The target is an HPt domain-containing protein from an unclassified Ignavibacteriota bacterium, and the sequence shown may be just one domain of it. The binder is a nanobody, numbered sequentially along its chain rather than by an antibody scheme. All structures and binding outcomes here are predictions, with no experiment behind them.

Target: MQLPNDPFVLELLPEFIEDWIVKLNTEYIEFKAKKDLESMYRLAHTMKGSSYQFGFADLGDIGVEMMAQVKSDDWDGLEQNKEKFRIRLLEIQDFLSQNS

Starting binder: QVQLVETGGGLVQPGGSLRLSCAASGFTFSDYVAGWARQVPGKGLEWVSYITRDGTPHYQDSVKGRFTISRDNAKSTVYLQMNSLKPEDTAVYYCATLGYDKDTGMLRRSWGQGTQVTVSS

Folding the sequences together gives this model.
């Protein structure tokens, strides 16, 4: 598992993970149910930027794919990528709990 | 405007003490992790100490027991009390803050300009 080297970023990593789990269980579900493309695009854009800042290129790339999927009205692809993102967050969370 | 202003650096004899202060302005200091990194000649930048938002201190092994970090959220200030200073503590010390803004999903990082600490006979 590759973690960020900056201890300040590491200190905030649990909060990032927790925040995104909440966002996926609240905002994502709401925007999907309402077919709110504009809000979903902004969520994916935030996912991209936030993930890159924490040093997780794989998570940031999921955000980029979701932005394209919003523009193509691909709700099935969005759901698949949302699950990939969630699974990856849980893997990082489990790693942190075993190494604290 | 976001600003971190360090004070307290200088020249001190081995075994001496210095207290660094970093006054923050332009943001809600109490929401941020705060701390100190140092630039040691020939070794690059390394973290020294940081203190969580609720006041839990953390230290690099080489300074533990000699340095004490604290914060005063009412004054928006983080302090580093450096005791039993050694020549290897000679470095430029930088104040740093970092926070996670859930509303924007962005990390917010700030650095001070640095203050020189020189430990020499």
């Amino acid at each position: 598992m590759q973690l960020p080297n900056d201890p300040f970023v590491l200190e905030l990593l649990p909060e990032f993970i927790e925040d995104w789990i909440v966002k996926l269980n609240t905002e994502y579900i709401e925007f999907k149910a309402k077919k709110d493309l504009e809000s979903m695009y902004r969520l994916a854009h935030t996912m991209k930027g936030s993930s890159y800042q924490f040093g997780f290129a794989d998570l940031g790339d999921i955000g980029v794919e979701m932005m394209a999927q919003v523009k193509s009205d691909d709700w099935d692809g969005l759901e698949q990528n949302k699950e990939k993102f969630r699974i990856r967050l849980l893997e990082i969370q489990d790693f942190l709990s075993q190494n604290s | 405007q976001v600003q971190l202003v360090e004070t307290g650096g200088g020249l001190v004899q081995p075994g001496g003490s210095l207290r660094l202060s970093c006054a923050a302005s332009g943001f809600t200091f109490s929401d941020y992790v705060a701390g100190w990194a140092r630039q040691v000649p020939g070794k690059g930048l390394e973290w020294v100490s940081y203190i969580t938002r609720d006041g839990t201190p953390h230290y690099q092994d080489s300074v533990k027991g000699r340095f004490t970090i604290s914060r005063d959220n009412a004054k928006s200030t983080v302090y580093l009390q450096m005791n039993s200073l050694k020549p290897e503590d000679t470095a430029v010390y930088y104040c740093a803050t970092l926070g996670y803004d859930k509303d924007t999903g962005m990390l917010r990082r700030s650095w001070g300009q640095g203050t020189q600490v020189t430990v020499s006979s």

The starting design sits on a mostly helical surface. Binder V33, W47, Y50, A96 and L98 gather around target P7, F8, V9, E11 and L12. In the binder's CDR3 loop, Y100 lies against target E15, F16, D19 and F54 and hydrogen-bonds to D19, while L107 meets target V9, Q53 and F54. Binder R53 and R109 form salt bridges with target E15 and D6, respectively. Each round mutates the running best, initially this design.

Q: Round 1. True or false: D54S+T104Y is predicted to outperform the starting design.

A: True, and it becomes the running best. Binder position 54, in CDR2, has no steady target contact either way, and position 104, in CDR3, only grazes target T46. Binder G105 loses its backbone hydrogen bond to target S50. The contacts don't explain the gain, though removing an aspartate may suit this acidic surface.

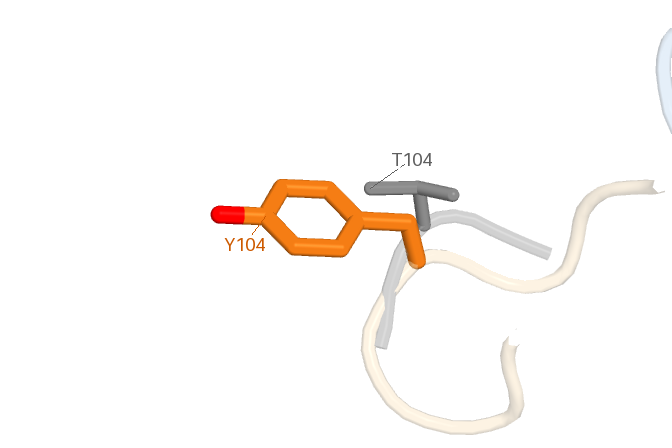
T104Y is shown with no target residue near enough to draw; close-ups use gray for old side chains, orange for new ones and blue for the target. In every panel, a dashed line is a polar contact in that particular model; the description keeps to bonds found in a majority of the models.

Q: Round 2. Is the Y100H+L107F version expected to be a better binder than the running best?

A: No, it is predicted to be far poorer. Binder H100 only brushes target E15 and D19, losing the tyrosine's packing and hydrogen bond. Binder F107 keeps target F54 but trades V9 and Q53 for L12, E15 and F16, and its backbone bond to Q53 disappears. Binder K102 also lets go of target D19 and K23, suggesting a broadly disturbed CDR3.

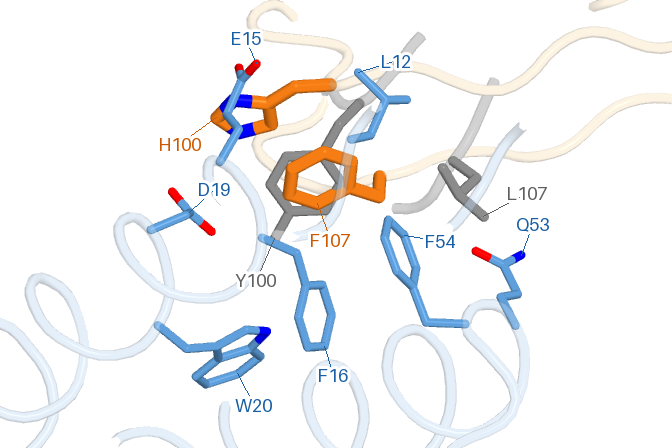
Y100H and L107F are shown with target L12, E15, F16, D19, W20, Q53 and F54.

Q: Round 3. What is the expected binding outcome of G35T+Y50I?

A: Probably much weaker binding. Binder T35, in CDR1, presses on target F8, which the glycine hardly reached, and I50, in CDR2, still meets target P7 and F8. The threonine may crowd F8, or isoleucine may cover this patch less well than a flat ring; the pair cannot separate these possibilities.

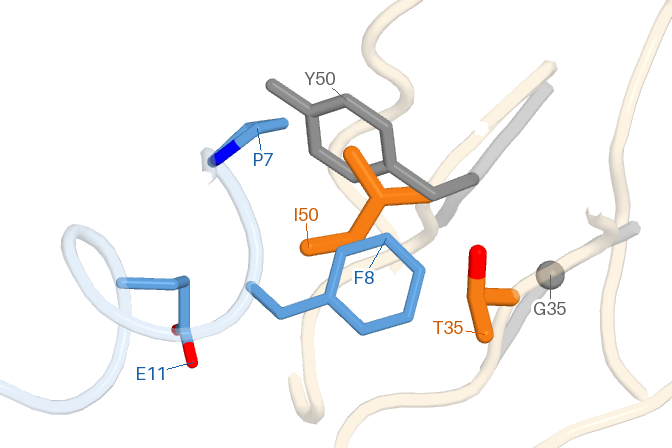
G35T and Y50I are shown with target P7, F8 and E11.

Q: Round 4. If L107I goes into the binder, is the modelled complex more or less stable?

A: Much less stable. Binder I107 keeps the leucine's contacts with target V9, Q53 and F54 and adds L12, while binder V33 loses L12. New hydrogen bonds also appear elsewhere, so the contacts alone don't account for the drop. Isoleucine branches closer to the backbone, and that shape may fit this site poorly.

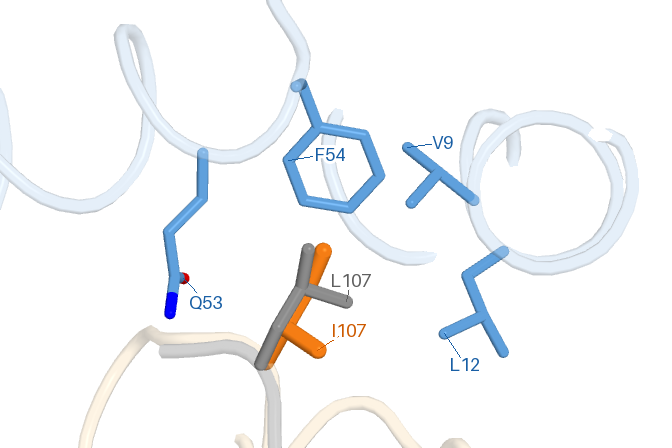
L107I is shown with target V9, L12, Q53 and F54.

Q: Round 5. Would the G99H+R109Y variant be expected to outcompete the running best?

A: No, it would plausibly lose. Both positions lie in CDR3. Binder H99, like the glycine, scarcely touches target L12. Y109 rests against target Q2 and F8 but gives up the arginine's salt bridge to D6. Losing that charge pair is a likely cost, even though binder R53 gains one with target E11.

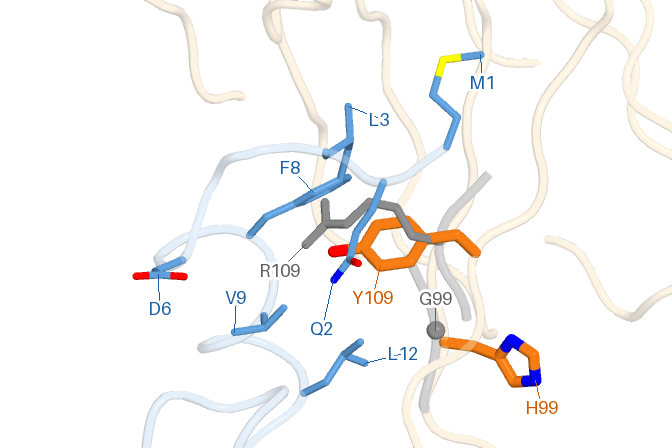
G99H and R109Y are shown with target M1, Q2, L3, D6, F8, V9 and L12.

Q: Round 6. True or false: V33G+L98Q is predicted to outperform the running best.

A: False, it underperforms. In CDR1, binder V33 covers target F8, E11 and L12, whereas glycine just skims E11. In CDR3, Q98 keeps target F8 and L12 and hydrogen-bonds to the F8 backbone, but loses V9. Together the mutations strip nonpolar surface from a greasy patch, which the new bond apparently cannot repay.

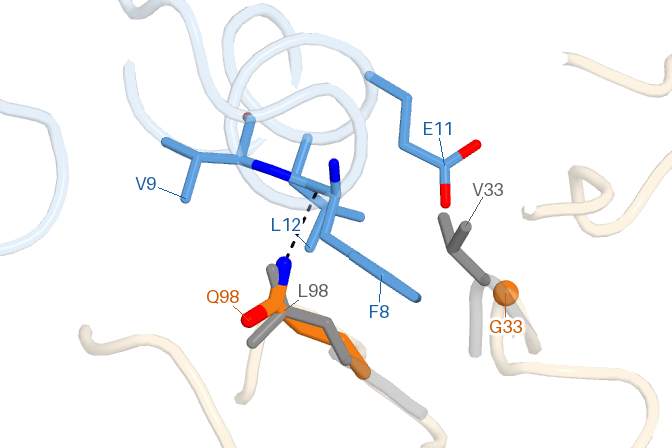
V33G and L98Q are shown with target F8, V9, E11 and L12.

Q: Round 7. Does G99K make a better binder than the running best in the model?

A: Yes, it is the better predicted binder and is carried forward. Binder K99 has only the glycine's marginal contact with target L12. Elsewhere, binder Y50 gains a hydrogen bond to target E11, and V33 loses its packing. The lysine forms no salt bridge, so any benefit may come from general attraction to the acidic target or from a change in loop shape.

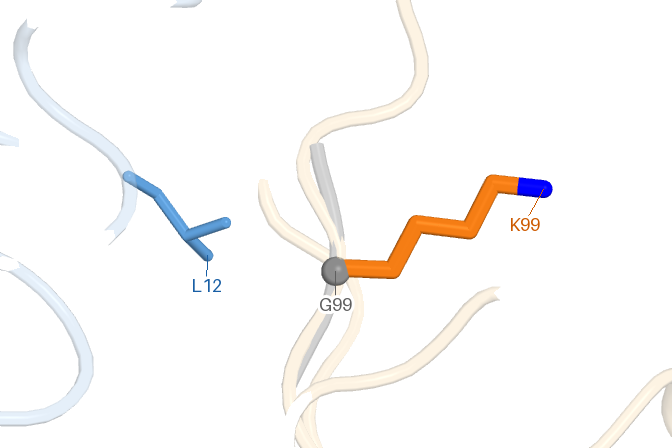
G99K is shown with target L12.

Q: Round 8. How is Y100L expected to affect binding?

A: It probably weakens it. In the running best, binder Y100 hydrogen-bonds to target D19 and W20 and packs against E15, F16, D19 and F54. Leucine retains only E15 and F16. It seems too short to span the site, and it has no hydroxyl to offer the polar partners.

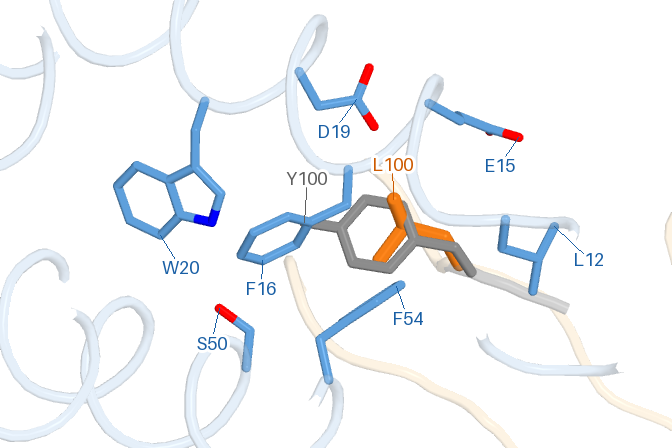
Y100L is shown with target L12, E15, F16, D19, W20, S50 and F54.

Q: Round 9. With K102L+L107M in the binder, is the predicted complex more or less stable?

A: Less stable. Binder L102 preserves the contact with target D19 and the backbone bond to K23, while M107 keeps the leucine's partners and adds target L12. No lost contact explains the result. Removing a positive charge beside D19 could matter, as could methionine's greater flexibility.

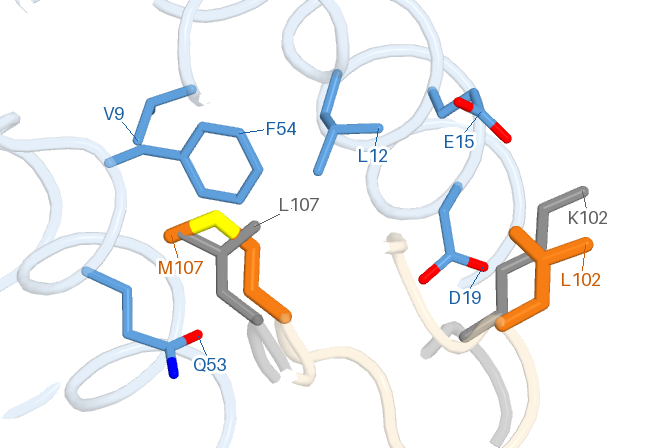
K102L and L107M are shown with target V9, L12, E15, D19, Q53 and F54.

Q: Round 10. Would Y50W+R53K plausibly outcompete the running best for the target?

A: Yes, it is predicted to win, and it becomes the running best. Binder W50 covers target P7, F8 and E11, although the tyrosine's hydrogen bond to E11 is gone. K53 maintains the salt bridge to target E15. Binder V33 regains target F8 and L12, and framework W47 reaches target D6. The larger ring may seat this region more snugly, but neither mutation is tested alone.

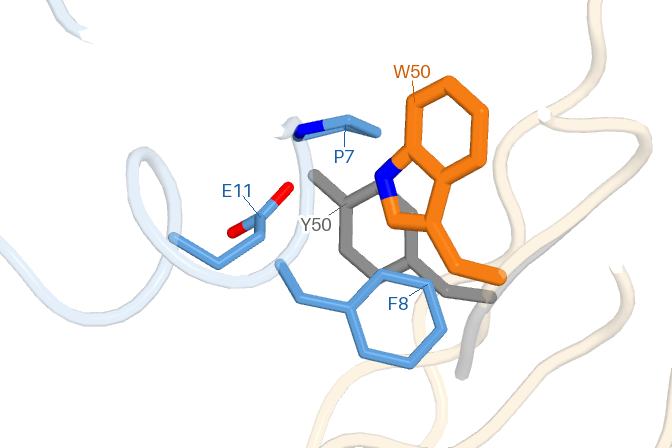
Y50W is shown with target P7, F8 and E11.

Q: Round 11. True or false: Y100L+L107I is predicted to outperform the running best.

A: False, it falls far short. Binder L100 touches target E15, F16 and F54 but loses D19, hydrogen bond included. I107 again adds target L12 as binder V33 loses it. Each mutation has already fared poorly alone, and combining them rescues neither.

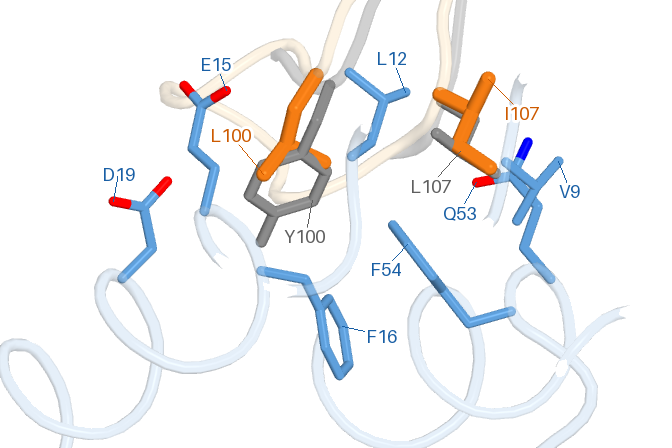
Y100L and L107I are shown with target V9, L12, E15, F16, D19, Q53 and F54.

Q: Round 12. Is the Y104L version a better predicted binder than the running best?

A: No, they are on par, and Y104 stays. Either side chain only grazes target T46, and nothing else changes at the interface. This peripheral binder position does not seem to need an aromatic ring.

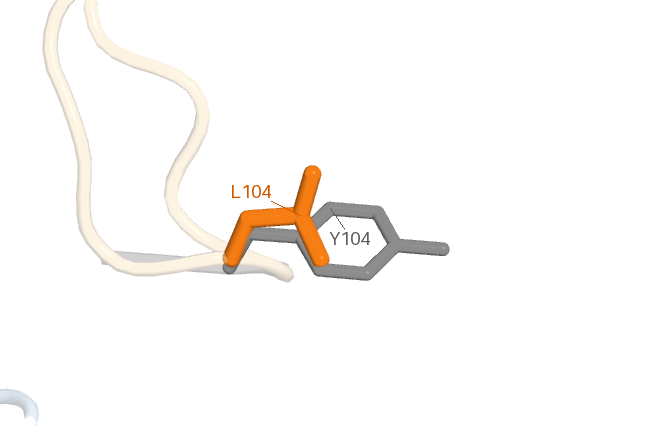
Y104L is shown with no target residue near enough to draw.

Q: Round 13. What binding outcome is expected for V33I+Y100F?

A: Probably diminished binding. Binder I33 adds target E11 to the valine's contacts with F8 and L12. F100 keeps all the tyrosine's packing but cannot hydrogen-bond to target D19. This points to the missing hydroxyl, although the bulkier residue at 33 may share the cost.

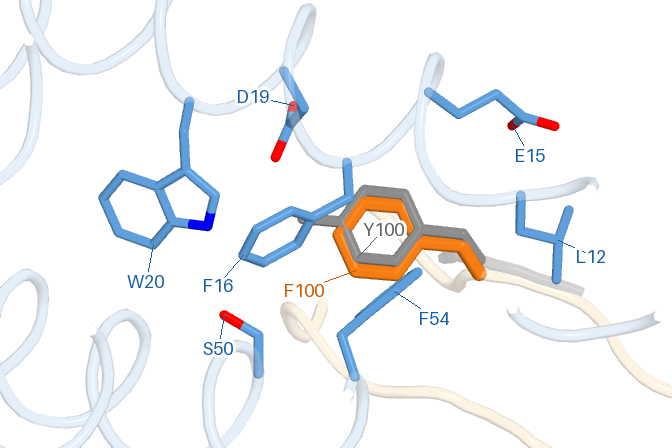
Y100F is shown with target L12, E15, F16, D19, W20, S50 and F54.

Q: Round 14. If V33Y+Y104V goes in, is the modelled complex more or less stable?

A: Far less stable. Binder Y33 meets target E11 and L12 but leaves F8, while V104 only brushes target K23 and T46. New hydrogen bonds form elsewhere, yet CDR2 loosens: binder W50 and H58 lose target E11, and K53 loses its salt bridge to E15. A tyrosine at 33 may be too large and push that loop away.

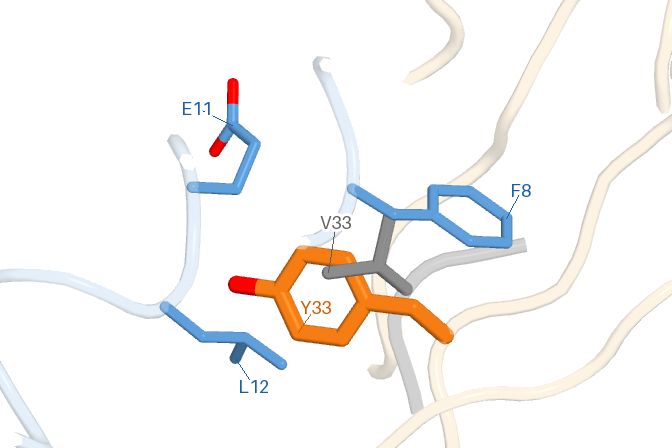
V33Y is shown with target F8, E11 and L12.

Q: Round 15. Would T52S+L107I be expected to outcompete the running best?

A: No, it would plausibly lose. Binder position 52, in CDR2, hardly touches target E11 as either threonine or serine. I107 once more picks up target L12 while binder V33 loses it. Given round 4, the isoleucine is the likelier cause.

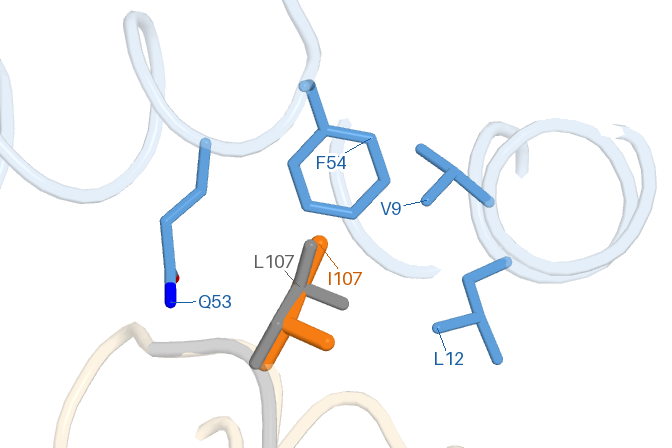
L107I is shown with target V9, L12, Q53 and F54.

Q: Round 16. True or false: Y100Q is predicted to outperform the running best.

A: False, it underperforms by a wide margin. Binder Q100 retains only target F54, losing E15, F16 and the hydrogen bond to D19. Binder K102 also loses target D19 and K23, as in round 2. Polarity alone seems insufficient here, and the tyrosine ring may help hold the neighbouring loop in place.

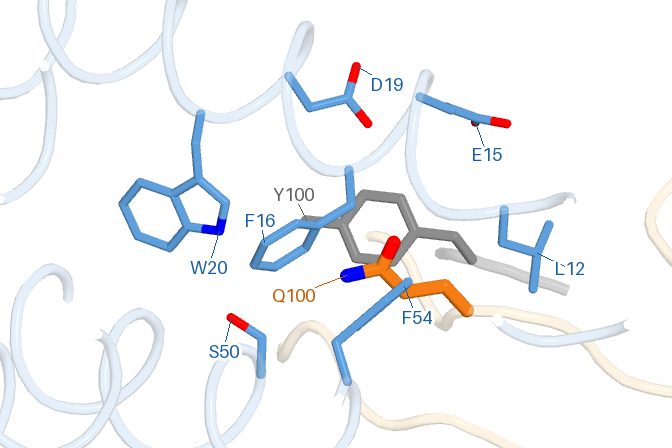
Y100Q is shown with target L12, E15, F16, D19, W20, S50 and F54.

Q: Round 17. Is W50F+L107M expected to give a better binder than the running best?

A: No, a poorer one is predicted. Binder F50 still meets target P7, F8 and E11, and M107 again adds target L12. However, binder V33 loses L12, K53 loses its salt bridge to E15, and H58 loses its hydrogen bond to E11. Either the smaller ring or the methionine could be shifting the fit.

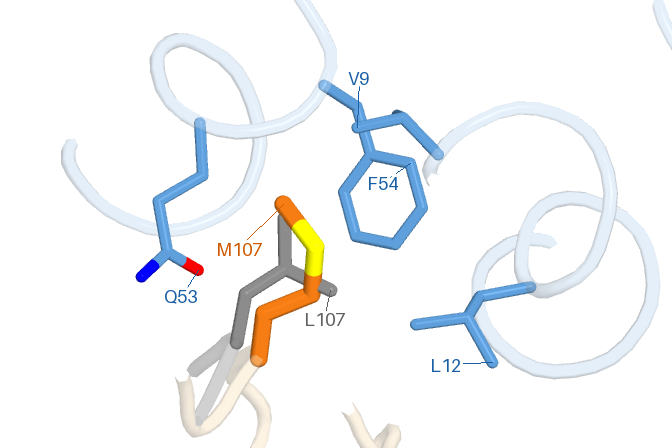
L107M is shown with target V9, L12, Q53 and F54.

Q: Round 18. What is the expected effect of A34Y+M106H on binding?

A: Probably a large loss. Before and after, binder position 34 scarcely reaches target F8, and position 106 scarcely reaches target Q53. Binder T52 gains target E11 as W50 loses it. These small changes don't explain the outcome. Position 34 usually faces into a nanobody's core, where a tyrosine might distort the fold.

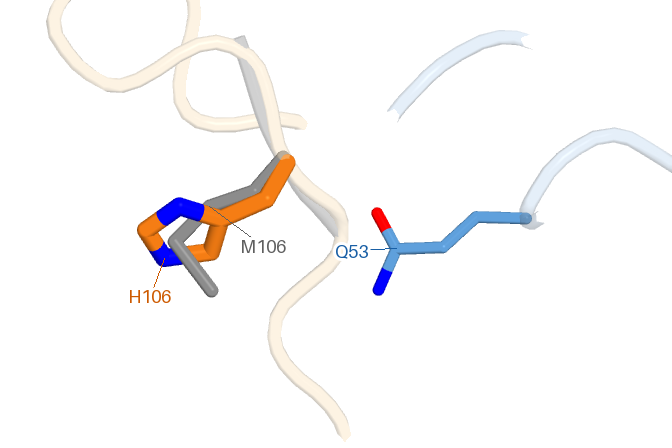
M106H is shown with target Q53.

The best design overall comes from round 10 and carries Y50W+R53K+D54S+G99K+T104Y. It is predicted to bind far better than the start, with a confidently modelled interface.

Final binder: QVQLVETGGGLVQPGGSLRLSCAASGFTFSDYVAGWARQVPGKGLEWVSWITKSGTPHYQDSVKGRFTISRDNAKSTVYLQMNSLKPEDTAVYYCATLKYDKDYGMLRRSWGQGTQVTVSS

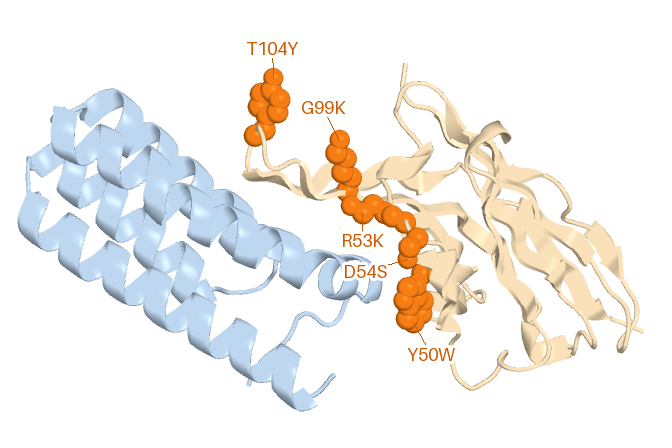
The final complex is shown with the target in pale blue, the binder in pale orange and side chains that differ from the start as orange spheres.

The predictions favor nonpolar cover over target P7, F8, V9 and L12, supplied by a compact valine at binder position 33, A96, L98 and the large rings of W47 and W50. In CDR3 they favor tyrosine at 100, whose ring meets target F16 and F54 and whose hydroxyl can bond to D19, and leucine at 107 against target V9, Q53 and F54. Every design that replaces either residue fares worse.

Around this core, the predictions favor positive or hydrogen-bonding partners for the target's acidic residues: binder K53 for E15, R109 for D6, H58 for E11 and K102 beside D19. Lysine is also favored at 99, despite little direct contact, while 104 accepts tyrosine or leucine. They disfavor isoleucine at 107 and, on the less certain evidence of paired mutations, added bulk at 33 to 35, a polar residue at 98 and loss of the positive charges. Extra contacts alone are a poor guide, since several losing designs gain them.